Student: The target is the bacterial flagellar biosynthesis protein FlgC: MISSMSGAVSAINGFERKMGVTSNNVANSQTDGFKKSRADLKEGETGGVEVEITQVNDPGPVVTVQENGVAVEKEMSNVDLAEEIPQTIVAETGYEANLKILKTEDEMLGTLLDIVG
The starting minibinder is: ESVEERAFRNIAIRKVFISTIFELIELAKAGGDKRKIRDAAEAAEAIMRRALETGDLEGAKRSMRELIRRVKA

Here is the predicted structure of the unmutated complex.
């Protein structure tokens, strides 16, 4: 008696990739000129999870700052934390939940089989 | 339904399966019929696998409850 784990494993990998991308975007939210990437999770041909990563080249906000009394324009990162932080939370939550569920499932099936097997 | 939402629903389906296995463990510890419990574990896995394919969380809950009722009978 063994449950299929392939769908959950691909979901773990997908959330891990998304977590890495969103975390990198957050880390660079204050890096002038930074262009974020997006990890979009998609259903694969076998029903598992696949990841598509693209760079978003939209310009960030341009702000004026004073340097030695002179107004200077700077292009900021195009990362929007209001978008990134919820996505980071979802990716982390999905990653951790899938790992915990698979570990618990494996442990409890092993325990049952030790008793009745 | 997004891929993320499907993944979280599948987590919920696996939780129902885990809860069912927990009940079978408790029945086995209480001296329940080991062959019935082993057969029930196989049936629970099949229910989970079907629910993962169909997305029918509520159906899985119903089927797991009935399975446990039969083991206790």
């Amino acid at each position: 008696m063994i449950s299929s784990m392939s769908g959950a494993v691909s979901a773990i990998n997908g959330f891990e990739r998304k977590m890495g991308v969103t975390s990198n975007n957050v880390a660079n939210s204050q890096t002038d000129g930074f262009k974020k990437s997006r990890a979009d999770l998609k259903e694969g041909e076998t029903g598992g999870v696949e990841v598509e990563i693209t760079q978003v080249n939209d310009p960030g906000p341009v702000v004026t700052v004073q340097e030695n009394g002179v107004a200077v324009e700077k292009e900021m990162s195009n990362v929007d934390l209001a978008e990134e932080i919820p996505q980071t939370i979802v990716a982390e939550t999905g990653y951790e939940a899938n790992l915990k569920i698979l570990k618990t499932e494996d442990e409890m099936l092993g325990t049952l089989l030790d008793i009745v097997g | 339904e997004s891929v993320e939402e499907r993944a979280f629903r599948n987590i919920a389906i696996r939780k129902v399966f885990i809860s069912t296995i927990f009940e079978l463990i408790e029945l086995a510890k209480a001296g329940g019929d080991k062959r019935k419990i082993r057969d029930a574990a196989e049936a629970a896995e099949a229910i989970m696998r079907r629910a993962l394919e169909t997305g029918d969380l509520e159906g899985a809950k119903r089927s797991m409850r009935e399975l446990i009722r039969r083991v206790k009978a």

Tutor: The structures and binding effects discussed here come from prediction rather than measurement.

Student: If the binder carries I11S and R38V, is its binding predicted to get stronger?

Tutor: No, it is predicted to weaken greatly, with no reliable binding arrangement. In the parent, the best design so far, I11 on the first helix rests against target A97 and N98. R38, on the second, hydrogen-bonds to the backbone of target V116. Serine offers less nonpolar surface and valine's side chain cannot hydrogen-bond, so either could be responsible.

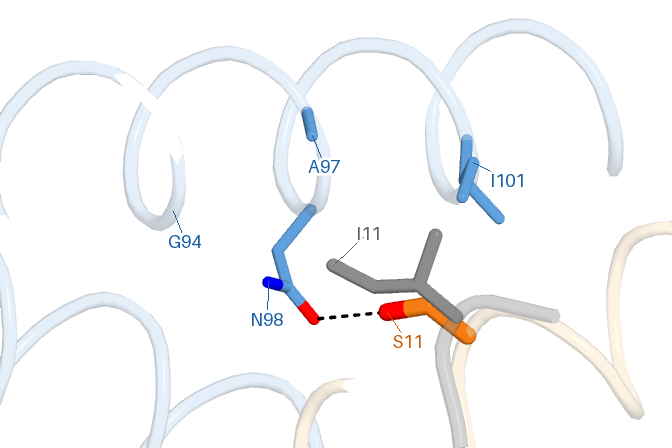
I11S is shown near target G94, A97, N98 and I101, with the old side chain gray, the new one orange and target residues blue. In every panel, a dashed line is a polar contact in that particular model; the description keeps to bonds found in a majority of the models.

Student: Do K29L and E42S undermine the parent's predicted binding?

Tutor: No, the candidate keeps pace. Binder L29 settles against target I115, which lysine only grazes, while S42 gives up glutamate's contact with target M1. These and small shifts elsewhere may offset each other. The parent stays.

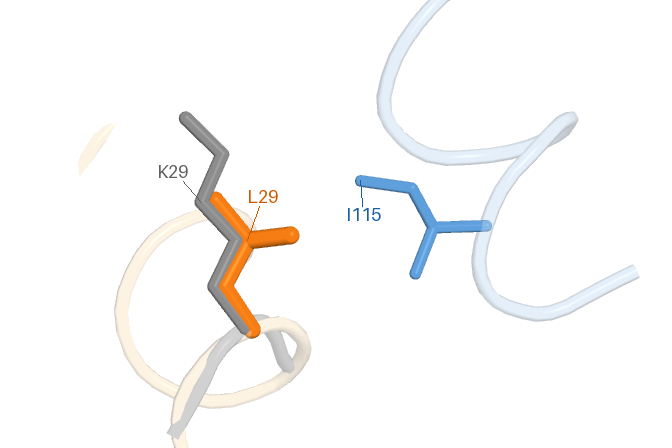
K29L is shown with target I115.

Student: Could E4M and A28S give a tighter hold?

Tutor: No, the predicted hold is looser. Binder M4 keeps target F15 and L41 and reaches V90, but cannot form glutamate's salt bridge with target K18. Polar S28 only brushes target I115, where alanine sits snugly. Either loss could matter.

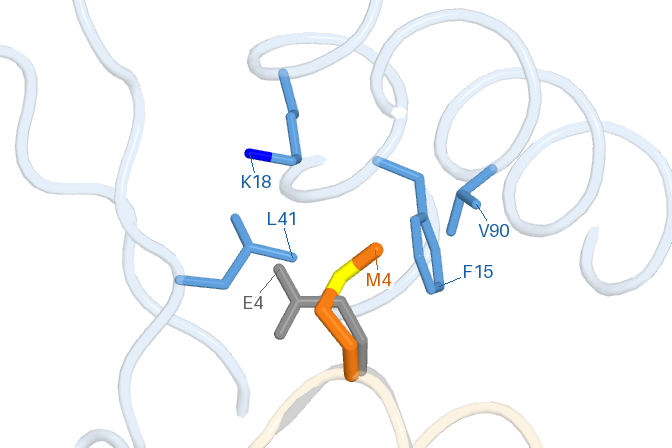
E4M is shown with target F15, K18, L41 and V90.

Student: Does I37W strengthen the hold?

Tutor: No, predicted binding gets weaker. Tryptophan touches target V116 just as isoleucine does, but binder A28 loses target I115. The bulky ring may nudge this end of the interface apart.

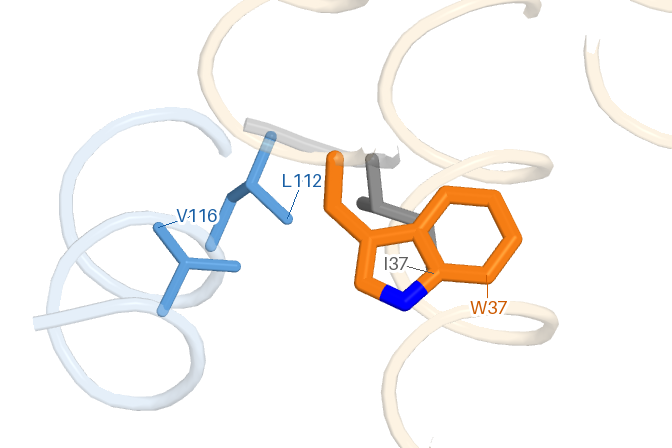
I37W is shown with target L112 and V116.

Student: Does I11Q leave binding unchanged?

Tutor: No, predicted binding goes down. Glutamine keeps target N98 and reaches I101, but leaves A97. This lone mutation suggests that a flexible polar side chain suits the spot less well than compact, nonpolar isoleucine.

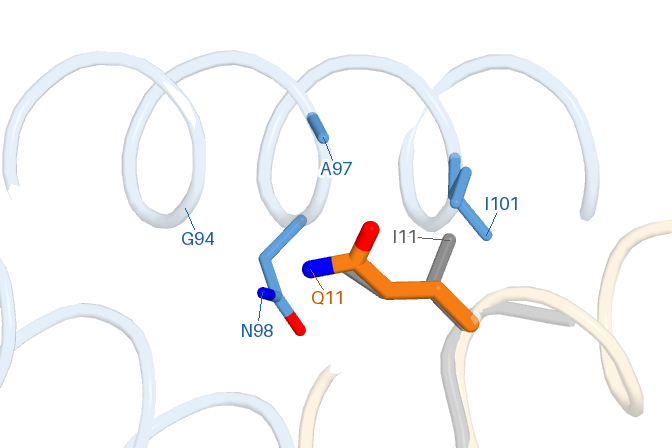
I11Q is shown with target G94, A97, N98 and I101.

Student: With R14M and E42L, would binding get stronger?

Tutor: No, it is predicted to weaken sharply, leaving no dependable placement. The parent's R14 forms a salt bridge with target E105, hydrogen-bonds to the backbone of S4 and lies against I101. Methionine can imitate only the nonpolar part. Since an earlier candidate tolerates replacing binder E42, I suspect R14M, though it is not isolated.

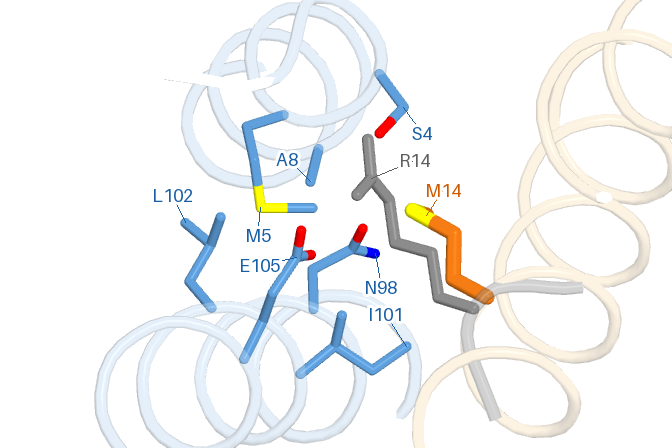
R14M is shown with target S4, M5, A8, N98, I101, L102 and E105.

Student: Do I25V and K34M undermine what the parent does well?

Tutor: Yes, severely in the prediction, which cannot place the binder with confidence. The parent's I25 nestles among target M108, T111 and L112, while its K34 hydrogen-bonds to the backbone of target I115. Valine has less reach and methionine lacks lysine's amine, so both may contribute.

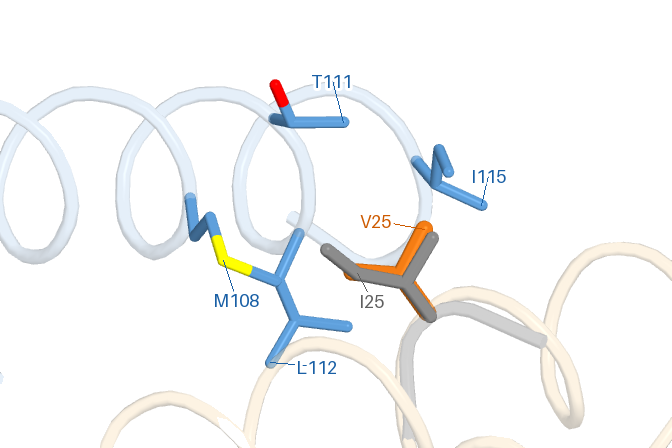
I25V, overlaid on the parent's pose, is shown with target M108, T111, L112 and I115.

Student: Could I21M and E45K tighten the hold?

Tutor: No, the modelled hold loosens. Binder M21 retains isoleucine's partners, target M108, L109 and L112, though binder F17 loses L109. K45 gives up glutamate's contacts with target M1 and I2, including a backbone hydrogen bond. That is the more visible loss, but methionine's different shape could also count.

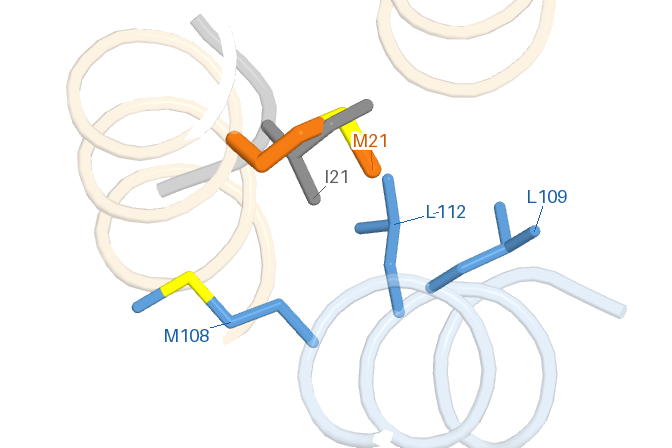
I21M is shown with target M108, L109 and L112.

Student: Do I11L and A41V strengthen binding?

Tutor: No, predicted binding gets weaker. Binder L11 keeps target A97 and N98 and adds I101, while V41 presses on target L112, which alanine hardly reaches. The added contacts do not explain the decline, so the parent keeps I11 and A41.

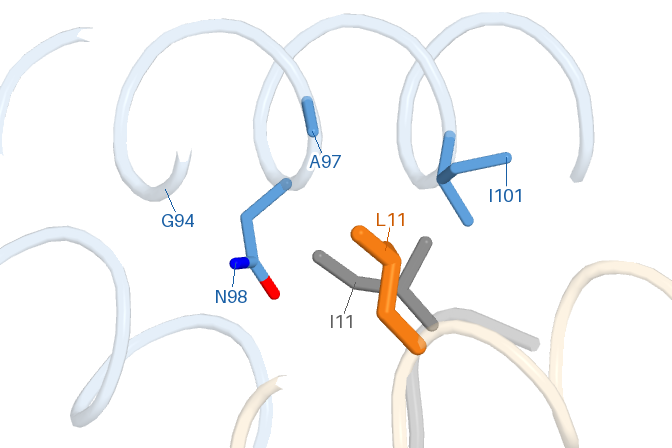
I11L is shown with target G94, A97, N98 and I101.

Student: Do E4Y and R6K leave binding unchanged?

Tutor: Yes, it is predicted to be roughly unchanged. Binder K6 preserves arginine's salt bridge with target E43. Y4 loses the bridge to target K18, but lies against F15, L41 and V90, the last of which binder F8 releases. The K18 bridge thus seems dispensable here, perhaps because the ring compensates. Neither mutation is kept.

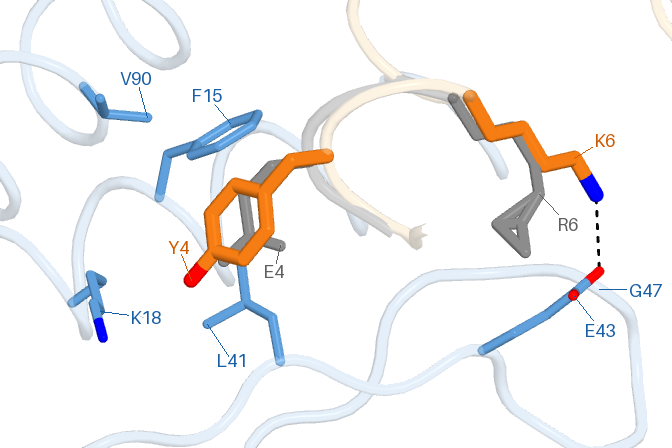
E4Y and R6K are shown with target F15, K18, L41, E43, G47 and V90.

Student: If the binder carries R6K with R49Q, would binding get stronger?

Tutor: Yes, it is predicted to get stronger. Binder K6 again pairs with target E43, and Q49 skims target S4, where arginine has no lasting contact. Such small differences neither explain the gain nor single out a mutation. Both enter the new parent.

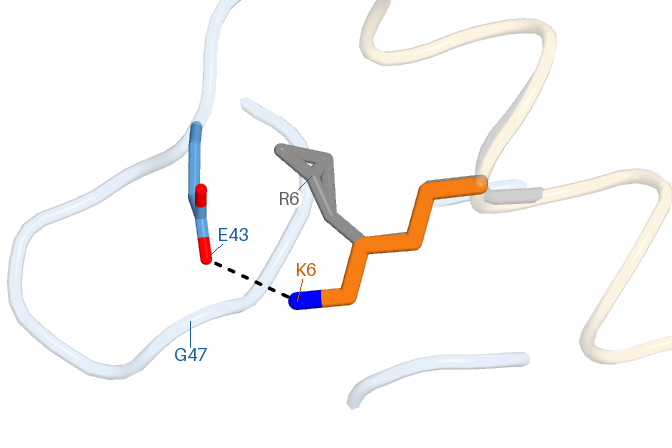
R6K is shown with target E43 and G47.

Student: Does I21S undermine that parent?

Tutor: Yes, predicted binding falls steeply. Isoleucine spans target M108, L109 and L112, whereas serine reaches only M108. A small polar group probably leaves this greasy patch poorly covered, and contacts gained elsewhere do not make up for it.

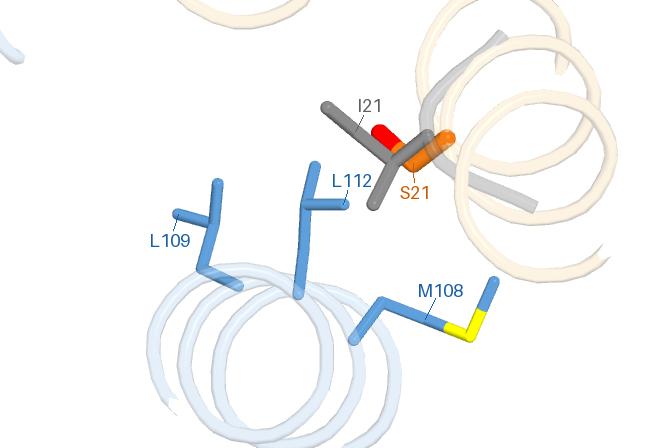
I21S is shown with target M108, L109 and L112.

Student: Could E4K and F8L give a tighter hold?

Tutor: No, the prediction is a far looser hold with no trustworthy arrangement. Lysine puts a positive charge where the parent's E4 pairs with target K18, inviting repulsion. Leucine removes the binder's flat ring over target T93 and G94. Their effects cannot be separated.

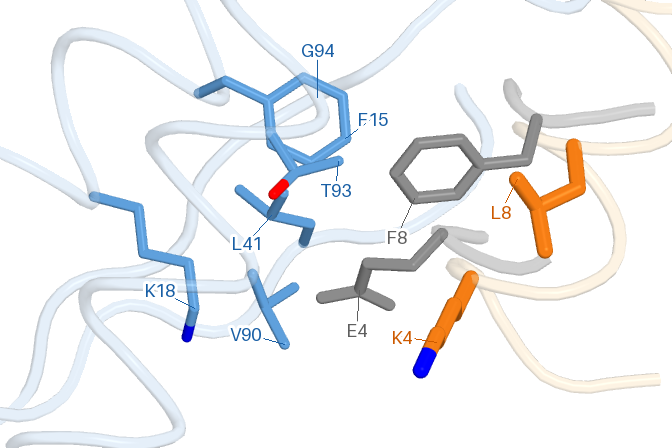
E4K and F8L are shown with target F15, K18, L41, V90, T93 and G94.

Student: Do I18V and F22Y strengthen the hold?

Tutor: Yes, they strengthen predicted binding. Binder V18 lets go of target T104 but keeps I101, E105 and M108, and Y22 meets target M108 as phenylalanine does. Valine may fit more easily, or tyrosine's hydroxyl may suit a partly exposed edge, but the contacts do not settle it. Both are carried forward.

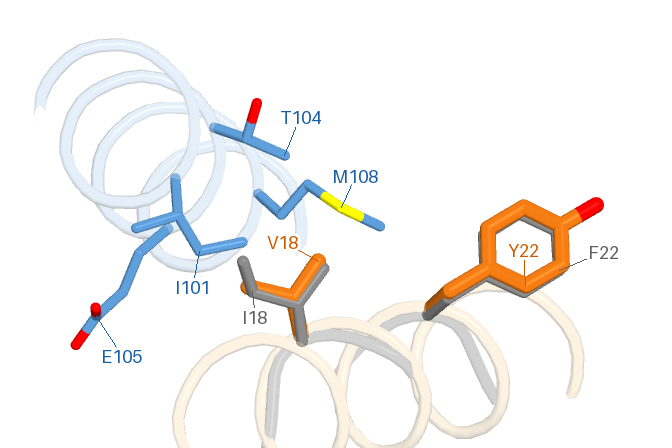
I18V and F22Y are shown with target I101, T104, E105 and M108.

Student: Do R14A and E53Y leave binding unchanged?

Tutor: No, predicted binding drops drastically, and no convincing complex emerges. Alanine cannot supply R14's polar links to target S4 and E105 or its reach to I101 and L102. Binder E53 has no regular target partner, so losing arginine is again the likelier cause.

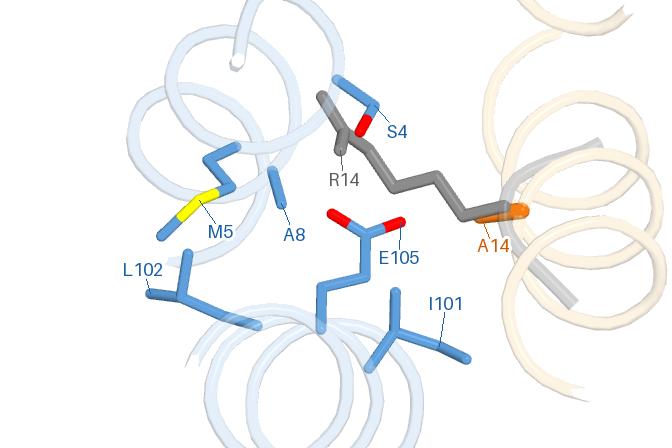
R14A is shown with target S4, M5, A8, I101, L102 and E105.

Student: With A7E, would binding get stronger?

Tutor: Yes, it is predicted to get stronger. Alanine touches only target F15, while glutamate also reaches A11 and V49, and binder E4 gains target V90. No new salt bridge appears, so the benefit probably comes from the longer side chain filling space. A7E joins the parent.

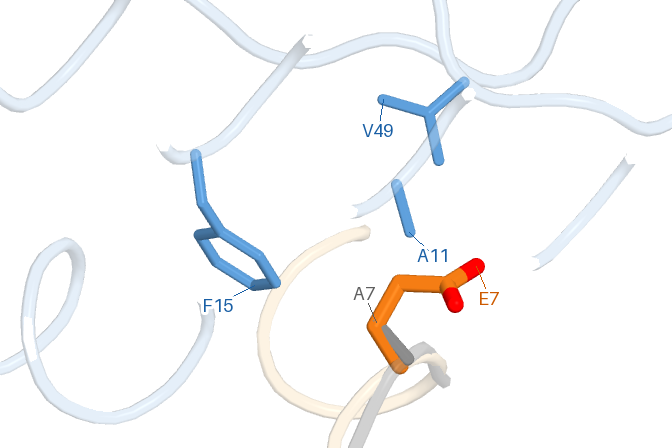
A7E is shown with target A11, F15 and V49.

Student: Do F8L and V18P undermine the parent?

Tutor: Yes, they greatly undermine predicted binding. Binder L8 keeps target V90 but loses T93 and G94. P18 only grazes valine's partners, target I101, E105 and M108, and binder R14 loses its salt bridge with E105. Proline lacks the backbone hydrogen a helix needs and may distort it, though the missing ring could also matter.

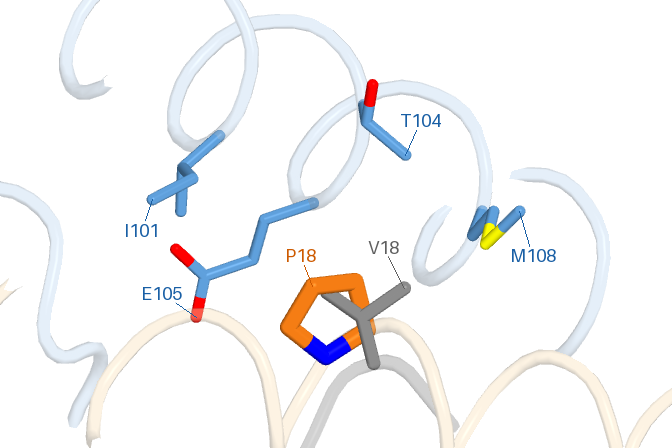
V18P is shown with target I101, T104, E105 and M108.

Student: Which design is best overall?

Tutor: The one carrying R6K, A7E, I18V, F22Y and R49Q. It is predicted to bind far better than the start, with a confidently modelled interface: ESVEEKEFRNIAIRKVFVSTIYELIELAKAGGDKRKIRDAAEAAEAIMQRALETGDLEGAKRSMRELIRRVKA

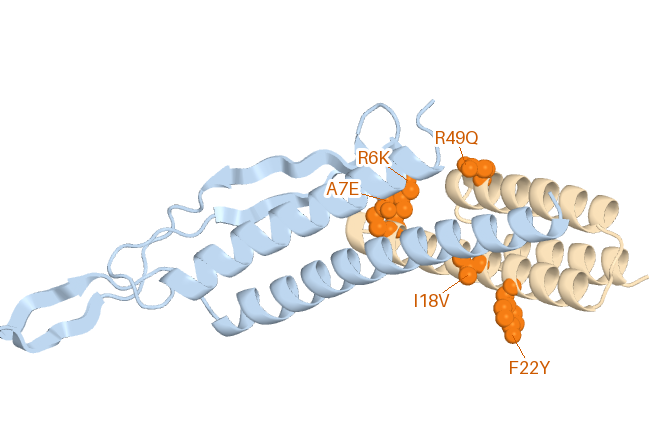
The final complex is shown with the target pale blue, the binder pale orange and side chains that differ from the start as orange spheres.

Student: What does this target want from a binder?

Tutor: The predictions favor a long first helix with a largely nonpolar face. That means an aromatic ring at binder position 8 over target V90, T93 and G94, and isoleucine at 11 against A97 and N98. Binder V18, I21, Y22 and I25 surround target M108, with I21 also covering L109 and L112.

They also favor well-placed charges: binder R14 reaching target E105 and the S4 backbone, a positive residue at 6 facing target E43, and glutamate at 7, apparently for its reach. On the second helix, binder K34 and R38 hydrogen-bond to the backbone of target I115 and V116.

The clearest things to avoid are polar replacements at binder positions 11 and 21 and tryptophan at 37. Losing R14 or F8, lysine at 4 and proline at 18 also look unfavorable, though that evidence comes only from paired mutations.